The target is an acyl carrier protein from Hymenobacter terrenus.

Target sequence: MTSATAFAPRSLQQQVLRIIGQRKSLRVRSLRLNLRLTQLYFDLLDVVDIILELESCFHITIPDDVPFVTLGDFVNYVATHTTPPAKR

Starting nanobody, numbered sequentially along the chain: QVQLQESGGGLVQPGGSLRLSCAASGSLSSLLVMGWYRQTPGNQRELVATITRSGRISYADSLKGRFTISRENAENTVYLQMNSLKPEDTAIYYCKYAQAVDPMSYLSYWGQGTQVTVSS

In silico complex, binder last:
Amino acid sequence: MTSATAFAPRSLQQQVLRIIGQRKSLRVRSLRLNLRLTQLYFDLLDVVDIILELESCFHITIPDDVPFVTLGDFVNYVATHTTPPAKR
Amino acid sequence: QVQLQESGGGLVQPGGSLRLSCAASGSLSSLLVMGWYRQTPGNQRELVATITRSGRISYADSLKGRFTISRENAENTVYLQMNSLKPEDTAIYYCKYAQAVDPMSYLSYWGQGTQVTVSS
């Protein structure tokens, strides 16, 4: 379980979870941050698909050495590597 | 050890077209994704277009349908057709090739880059 999503906006979290859920046709409301990728039967290609979509949507480049284990890991990475929404 | 052979860049007028190609060779294993990223000075590389082993395609939102990626599976070759080019498309375009090295890990390889310049 990841508790480190404290400063992720709800819309960012929901968008990341939507991208993840699309791989298995799952709705965001059925996804919890502590779910492991293995519990959802994601393989390496699924992980790469998620990473590429996140790079496209959030305009970031994700290195290939980031350990993604839970759904929260994706949310945390995006939240900490994306320019925060305009504070103004 | 993977080698990437890029081609197709150059100077083109606004509104013109270019076709980039990239072929992977060497110690190839299970392909995961091939594609193109681009970079301008002072900025990180940004995704332009990628295609995965399963055929899933991702484009940068900013392309507005002007670029098309395709792949020839048997040749480990990817193409980027770039139409209606604009000066803001000027960048170094890098080929990316990623392959599985273990059941749960992969490595990404990058080409040397090819310059695309859109200028009158």

All structures and binding outcomes here are computed predictions, not measurements.

Q: What does Thr52Ser + Arg56Gly + Lys96Leu + Tyr106Phe do to the starting nanobody?

A: The mutant ranks far lower, and the model cannot place it reliably. Gly56 in CDR2 cannot keep arginine's salt bridge to target Glu53, while Phe106 in CDR3 removes the hydroxyl from a ring that lay against target Leu44, Val48 and Asp64. The blame cannot be divided among the edits, and the start remains the parent sequence.

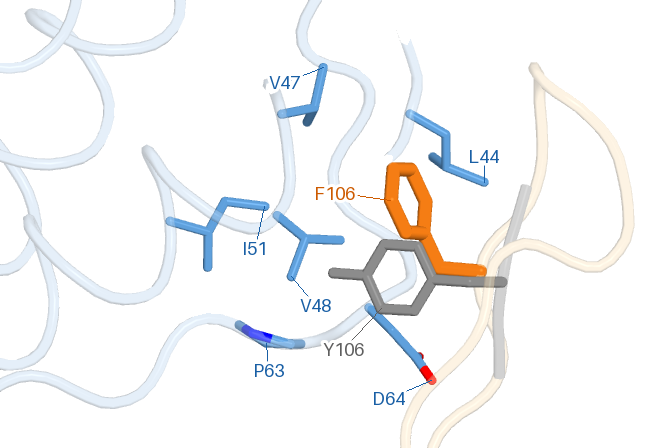
Tyr106Phe, laid onto the parent's pose near target Leu44, Val48 and Asp64, with the old side chain gray, the new one orange and target residues blue. These views use one predicted model apiece and draw its polar contacts as dashes; the text follows the consensus of the predictions, so the two can differ.

Q: How does Arg53Lys + Ser105Val fare?

A: It is predicted to be very damaging, with no dependable binding position. Binder Arg53 and Ser105 only grazed target Leu45 and Leu44, respectively, so the contacts do not explain the loss.

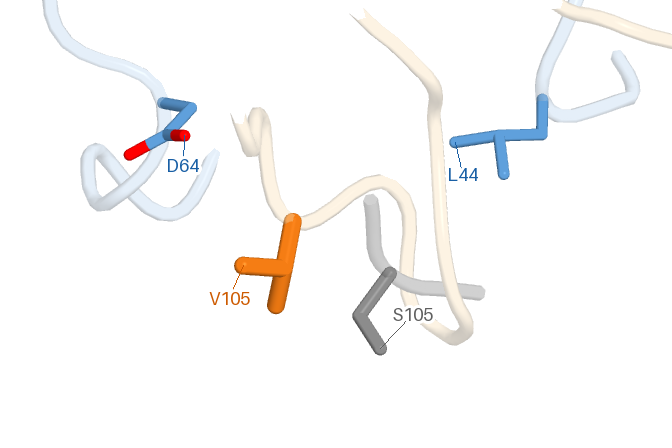
Ser105Val, overlaid on the parent's pose near target Leu44 and Asp64.

Q: What follows from Leu32Tyr + Arg53Ser?

A: The mutant is far inferior by the score, and its placement is uncertain. Leu32 in CDR1 nestled against target Leu44 and Val48, a hydrophobic patch that may not accommodate a larger ring with a polar tip. Binder Arg53 had little contact to lose.

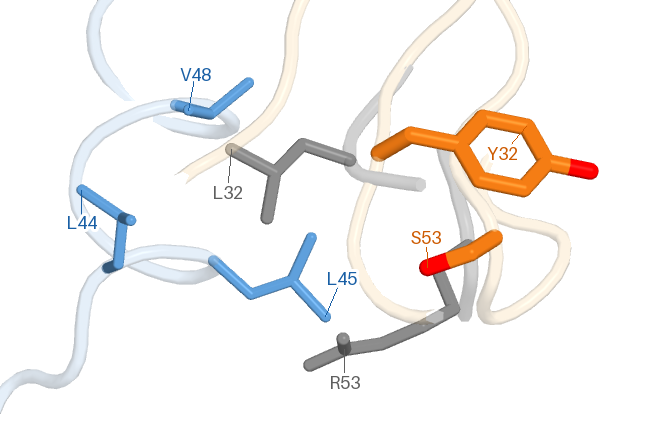
Leu32Tyr + Arg53Ser, overlaid on the parent's pose near target Leu44, Leu45 and Val48.

Q: What about Arg56Tyr + Asp102Gly?

A: By the model, it is much less likely to bind, and no convincing complex emerges. Binder Arg56 sat near the like charge of target Arg23, but also lay against Asp49 and paired with Glu53. Neutral tyrosine gives up that attraction, probably a greater cost than losing binder Asp102's faint contact with target Leu44.

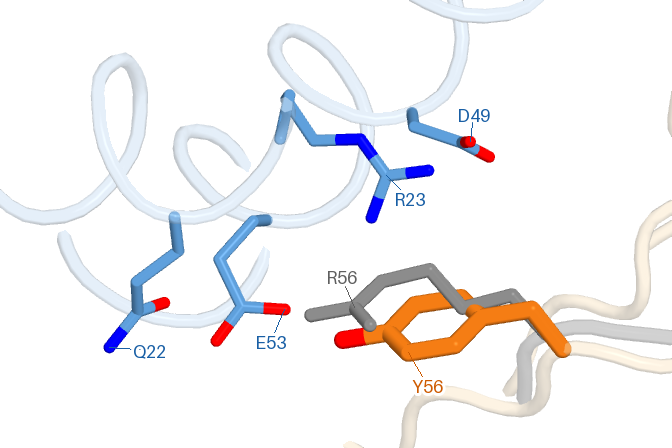
Arg56Tyr, overlaid on the parent's pose near target Arg23, Asp49 and Glu53.

Q: How does CDR2 respond to Arg53Pro + Ser54Asn + Arg56Trp + Tyr59Pro?

A: The mutant ranks far lower and cannot be positioned with confidence. Tryptophan cannot form the salt bridge, and the prolines may distort the loop, where Tyr59 made a backbone hydrogen bond to target Ser56.

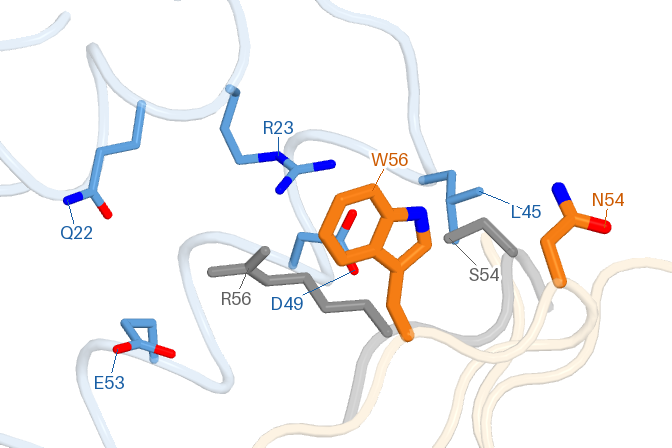
Arg56Trp + Ser54Asn, overlaid on the parent's pose near target Arg23, Leu45, Asp49 and Glu53.

Q: What is the effect of Ser58Arg + Tyr59Gly?

A: It is inferior by the score, with an unreliable placement. Binder Ser58 brushed target Leu52, an unpromising partner for a charge, and flexible glycine may loosen the backbone that bonded to target Ser56.

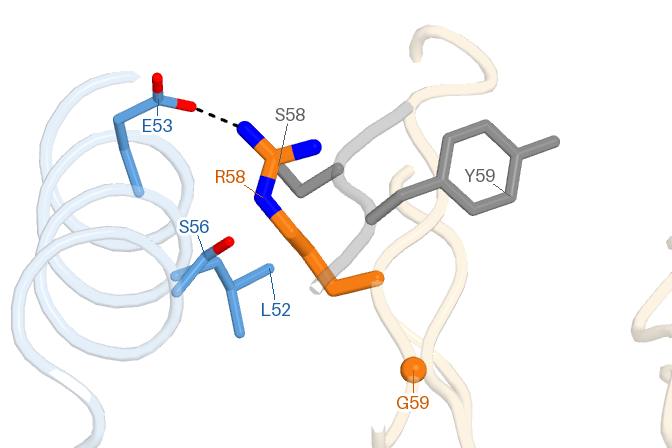
Ser58Arg + Tyr59Gly near target Leu52, Glu53 and Ser56.

Q: Where does Arg56Lys + Leu107Phe rank?

A: Far lower, without a trustworthy complex. Lysine keeps the charge but lacks arginine's reach and branched hydrogen-bonding group, which may matter at target Glu53. Phe107, replacing a CDR3 residue that skimmed target Asp64, could also be responsible.

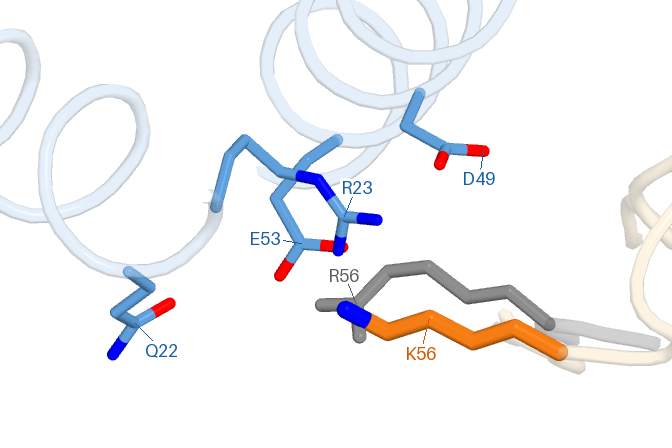
Arg56Lys, overlaid on the parent's pose near target Arg23, Asp49 and Glu53.

Q: What happens with Arg53Ser + Leu107Arg?

A: It is far superior by the score and becomes the parent sequence. Binder Ser53 and Arg107 still only graze target Leu45 and Asp64, respectively, but binder Tyr106 now reaches target Ile51, and binder Trp110 meets target Thr61. A positive charge near Asp64 plausibly helps, although no salt bridge appears. Arg53Ser's presence here also points to Leu32Tyr as the likelier problem in their earlier pairing.

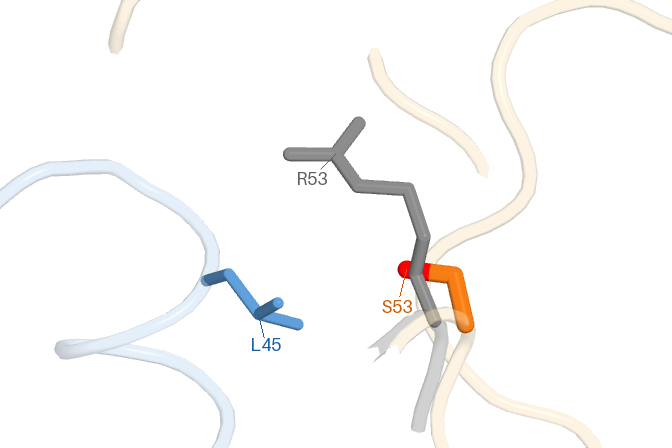
Arg53Ser beside target Leu45.

Q: How does Ala100Met + Met104Tyr compare with this parent sequence?

A: It is predicted to be highly damaging, leaving the binding position unresolved. In CDR3, Ala100 was at the edge of target Leu44, and Met104 rested against target Asp43. The larger replacements may fit poorly, but the contacts cannot settle why.

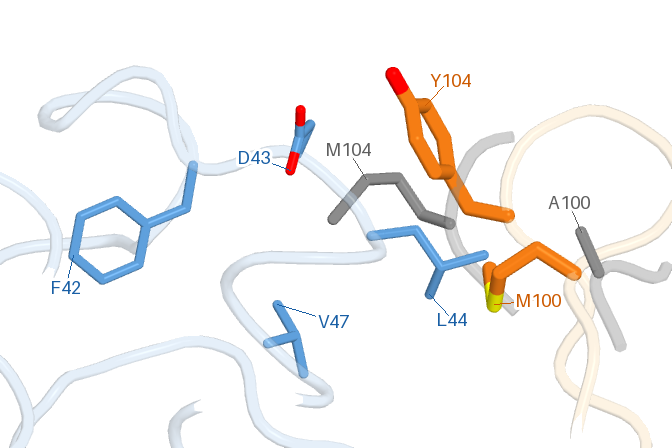
Met104Tyr + Ala100Met, overlaid on the parent's pose near target Asp43 and Leu44.

Q: What comes of Ala98Ile + Tyr106Arg?

A: The mutant is more likely to bind, by the model, and both edits are carried forward. Binder Ala98 had no consistent contact, whereas isoleucine lies against hydrophobic target Val48 and Leu52. Binder Arg106 gives up target Leu44, keeps Val48, Ile51 and Asp64, and hydrogen-bonds to the backbone of Pro63, Asp64 and Val66. Its long stem and polar tip seem suited to this boundary between helix and loop. Binder Ser108 adds a hydrogen bond to target Asp64, while binder Tyr37 loses its hold on target Glu55.

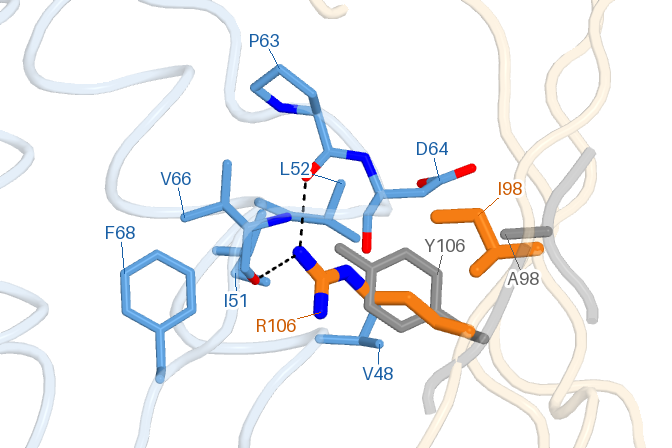
Tyr106Arg + Ala98Ile among target Val48, Ile51, Leu52, Pro63, Asp64 and Val66.

Q: What does Lys96Tyr + Asp102Ser change?

A: The mutant ranks lower. Binder Lys96 lightly touched target Leu52 and Glu55, and tyrosine retains only the first. Removing a positive charge near Glu55 may hurt, while binder position 102 stays at the fringe of target Leu44.

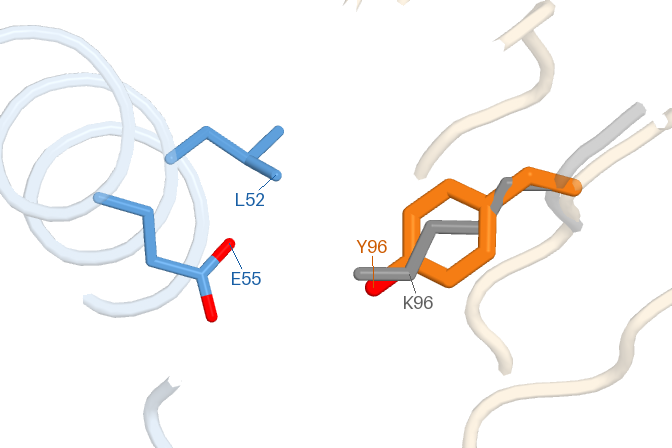
Lys96Tyr near target Leu52 and Glu55.

Q: And Val33Asp + Ser105Tyr?

A: It is far inferior by the score, and the model finds no reliable fit. Val33 in CDR1 sat against target Leu52, so aspartate would put a charge on a hydrophobic surface, near acidic target Asp49. Extra bulk at binder position 105 may contribute.

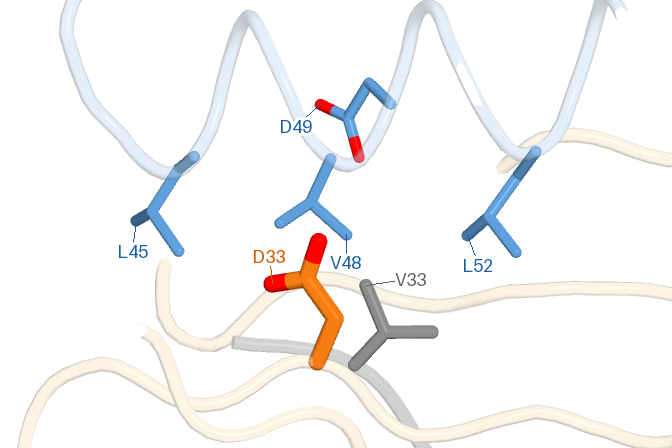
Val33Asp near target Val48, Asp49 and Leu52.

Q: What is the result of Thr52Lys + Met104Thr + Arg106Val + Ser108Tyr?

A: It is less likely to bind, by the model. Binder Lys52 gains a salt bridge to target Asp49, and binder Tyr108 leans on target Pro63 and Asp64, keeping only its backbone hydrogen bond. Binder Val106, however, contacts just target Leu44. Losing arginine's hydrogen bonds to the target loop probably outweighs the gains, which include framework bonds to target Glu55 and Thr61.

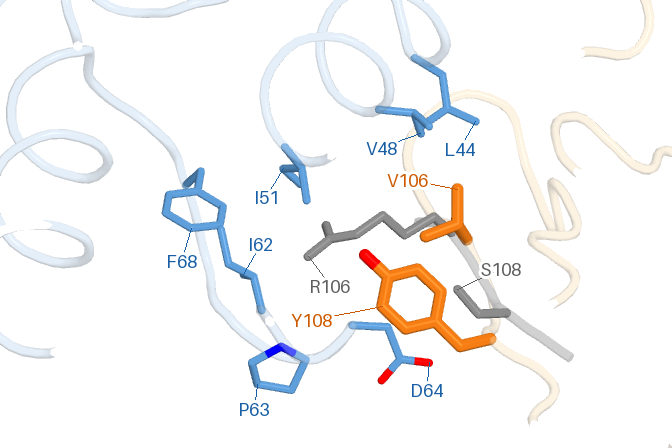
Arg106Val + Ser108Tyr near target Leu44, Val48, Ile51, Pro63 and Asp64.

Q: How does Leu32Gly + Ser54Ile perform?

A: It ranks far lower. Binder Leu32 covered target Leu44 and Leu45, whereas glycine hardly reaches Leu45, and binder Val33 loses target Leu52 too. Binder Ile54 now lies against Leu45, but apparently cannot compensate for the weakened CDR1 contacts.

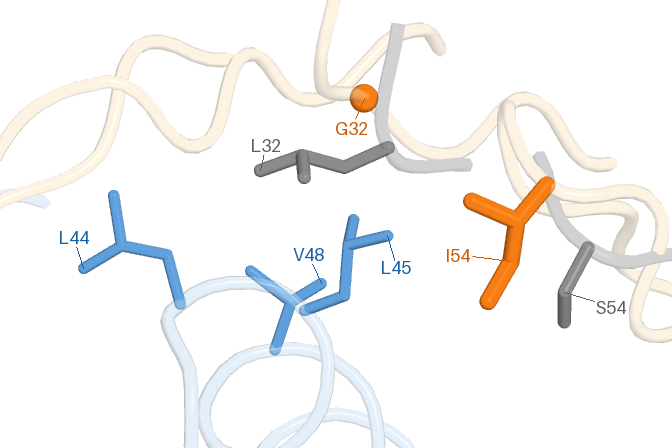
Leu32Gly + Ser54Ile near target Leu44, Leu45 and Val48.

Q: What does the model make of Val33Trp + Arg107His?

A: The pair is predicted to be very damaging. Binder Trp33 contacts target Val48 as well as Leu52, and binder Met104 now meets target Pro67 and Val69, so added contact alone is not enough. The bulky ring may shift the fit, or histidine may lack the charge wanted near target Asp64.

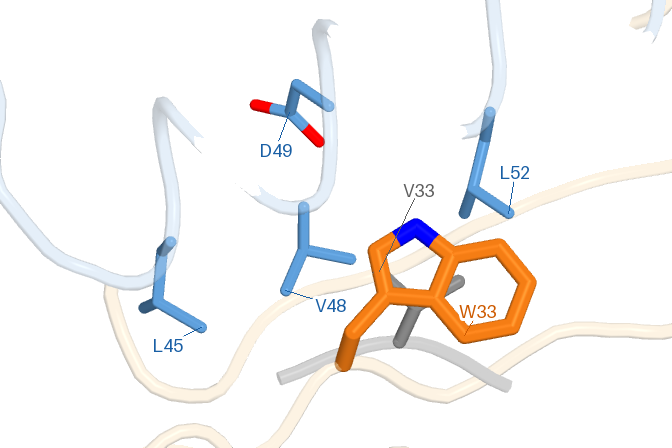
Val33Trp near target Val48 and Leu52.

Q: Where does Arg56Phe + Ala100Gly + Ser105Val + Arg107Gly stand?

A: It is far inferior by the score, with no dependable placement. In this parent sequence, binder Arg56 shows only an unfavorable approach to target Arg23, so a lost salt bridge cannot be assumed. The glycines may slacken CDR3, and the charge near target Asp64 is gone.

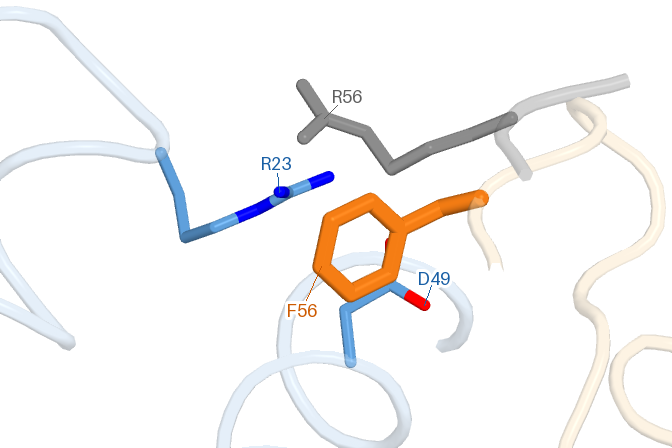
Arg56Phe near target Arg23 and Asp49.

Q: What does Thr52Ser + Ser58Ile + Pro103Glu + Met104Trp do?

A: It is predicted to be advantageous, and the edits are kept. Binder Ile58 lies against target Leu52 and Glu53, where serine had no lasting contact. Binder Trp104 spreads over target Thr38 and Asp43, whereas methionine only brushed Leu44. Binder Ser52 loosens its contact with target Leu45, and binder Glu103 stays peripheral. In the framework, Tyr37 and Arg45 bond to target Glu55 and Thr61, respectively, and Leu47 meets target Leu52. The wider coverage is a plausible cause, though no edit is isolated.

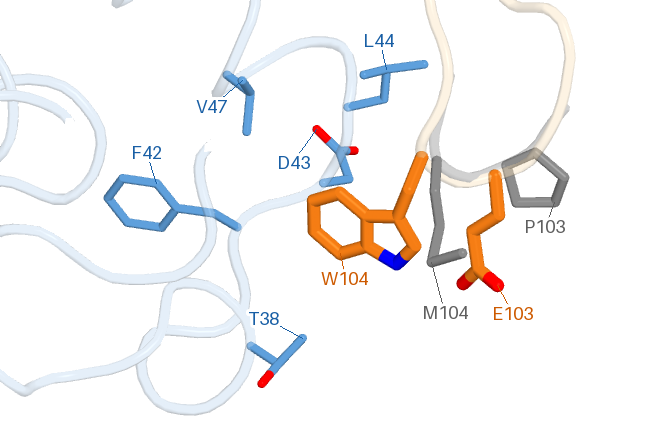
Met104Trp + Pro103Glu near target Thr38, Asp43 and Leu44.

This mutant is the best overall, ranking far above the start with a confidently predicted interface. It carries Thr52Ser + Arg53Ser + Ser58Ile + Ala98Ile + Pro103Glu + Met104Trp + Tyr106Arg + Leu107Arg.

Final sequence: QVQLQESGGGLVQPGGSLRLSCAASGSLSSLLVMGWYRQTPGNQRELVATISSSGRIIYADSLKGRFTISRENAENTVYLQMNSLKPEDTAIYYCKYIQAVDEWSRRSYWGQGTQVTVSS

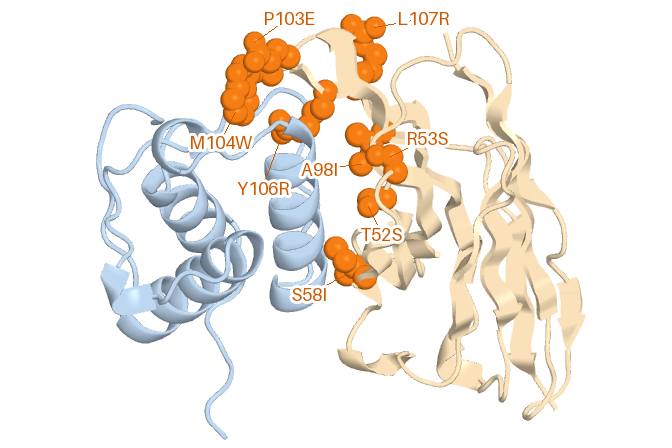
The final complex, with the target pale blue, the binder pale orange and side chains that differ from the start as orange spheres.

The predictions favor covering the target's helical patch of Leu44, Leu45, Val48 and Leu52 with medium-sized aliphatic side chains: binder Leu32, Val33, Leu47, Ile58 and Ile98. At the edges, they favor binder Arg106 bonding to the target loop from Pro63 to Val66, Ser108 and Arg107 by target Asp64, Arg56 facing target Glu53, and Trp104 over target Thr38 and Asp43. Framework Tyr37 and Arg45 add hydrogen bonds to target Glu55 and Thr61.

They disfavor glycine or tyrosine at binder position 32, aspartate or tryptophan at 33, glycine or proline at 59, larger residues at 105, and replacing Arg56 or Arg106. Because every mutant combines edits, these preferences remain inferences.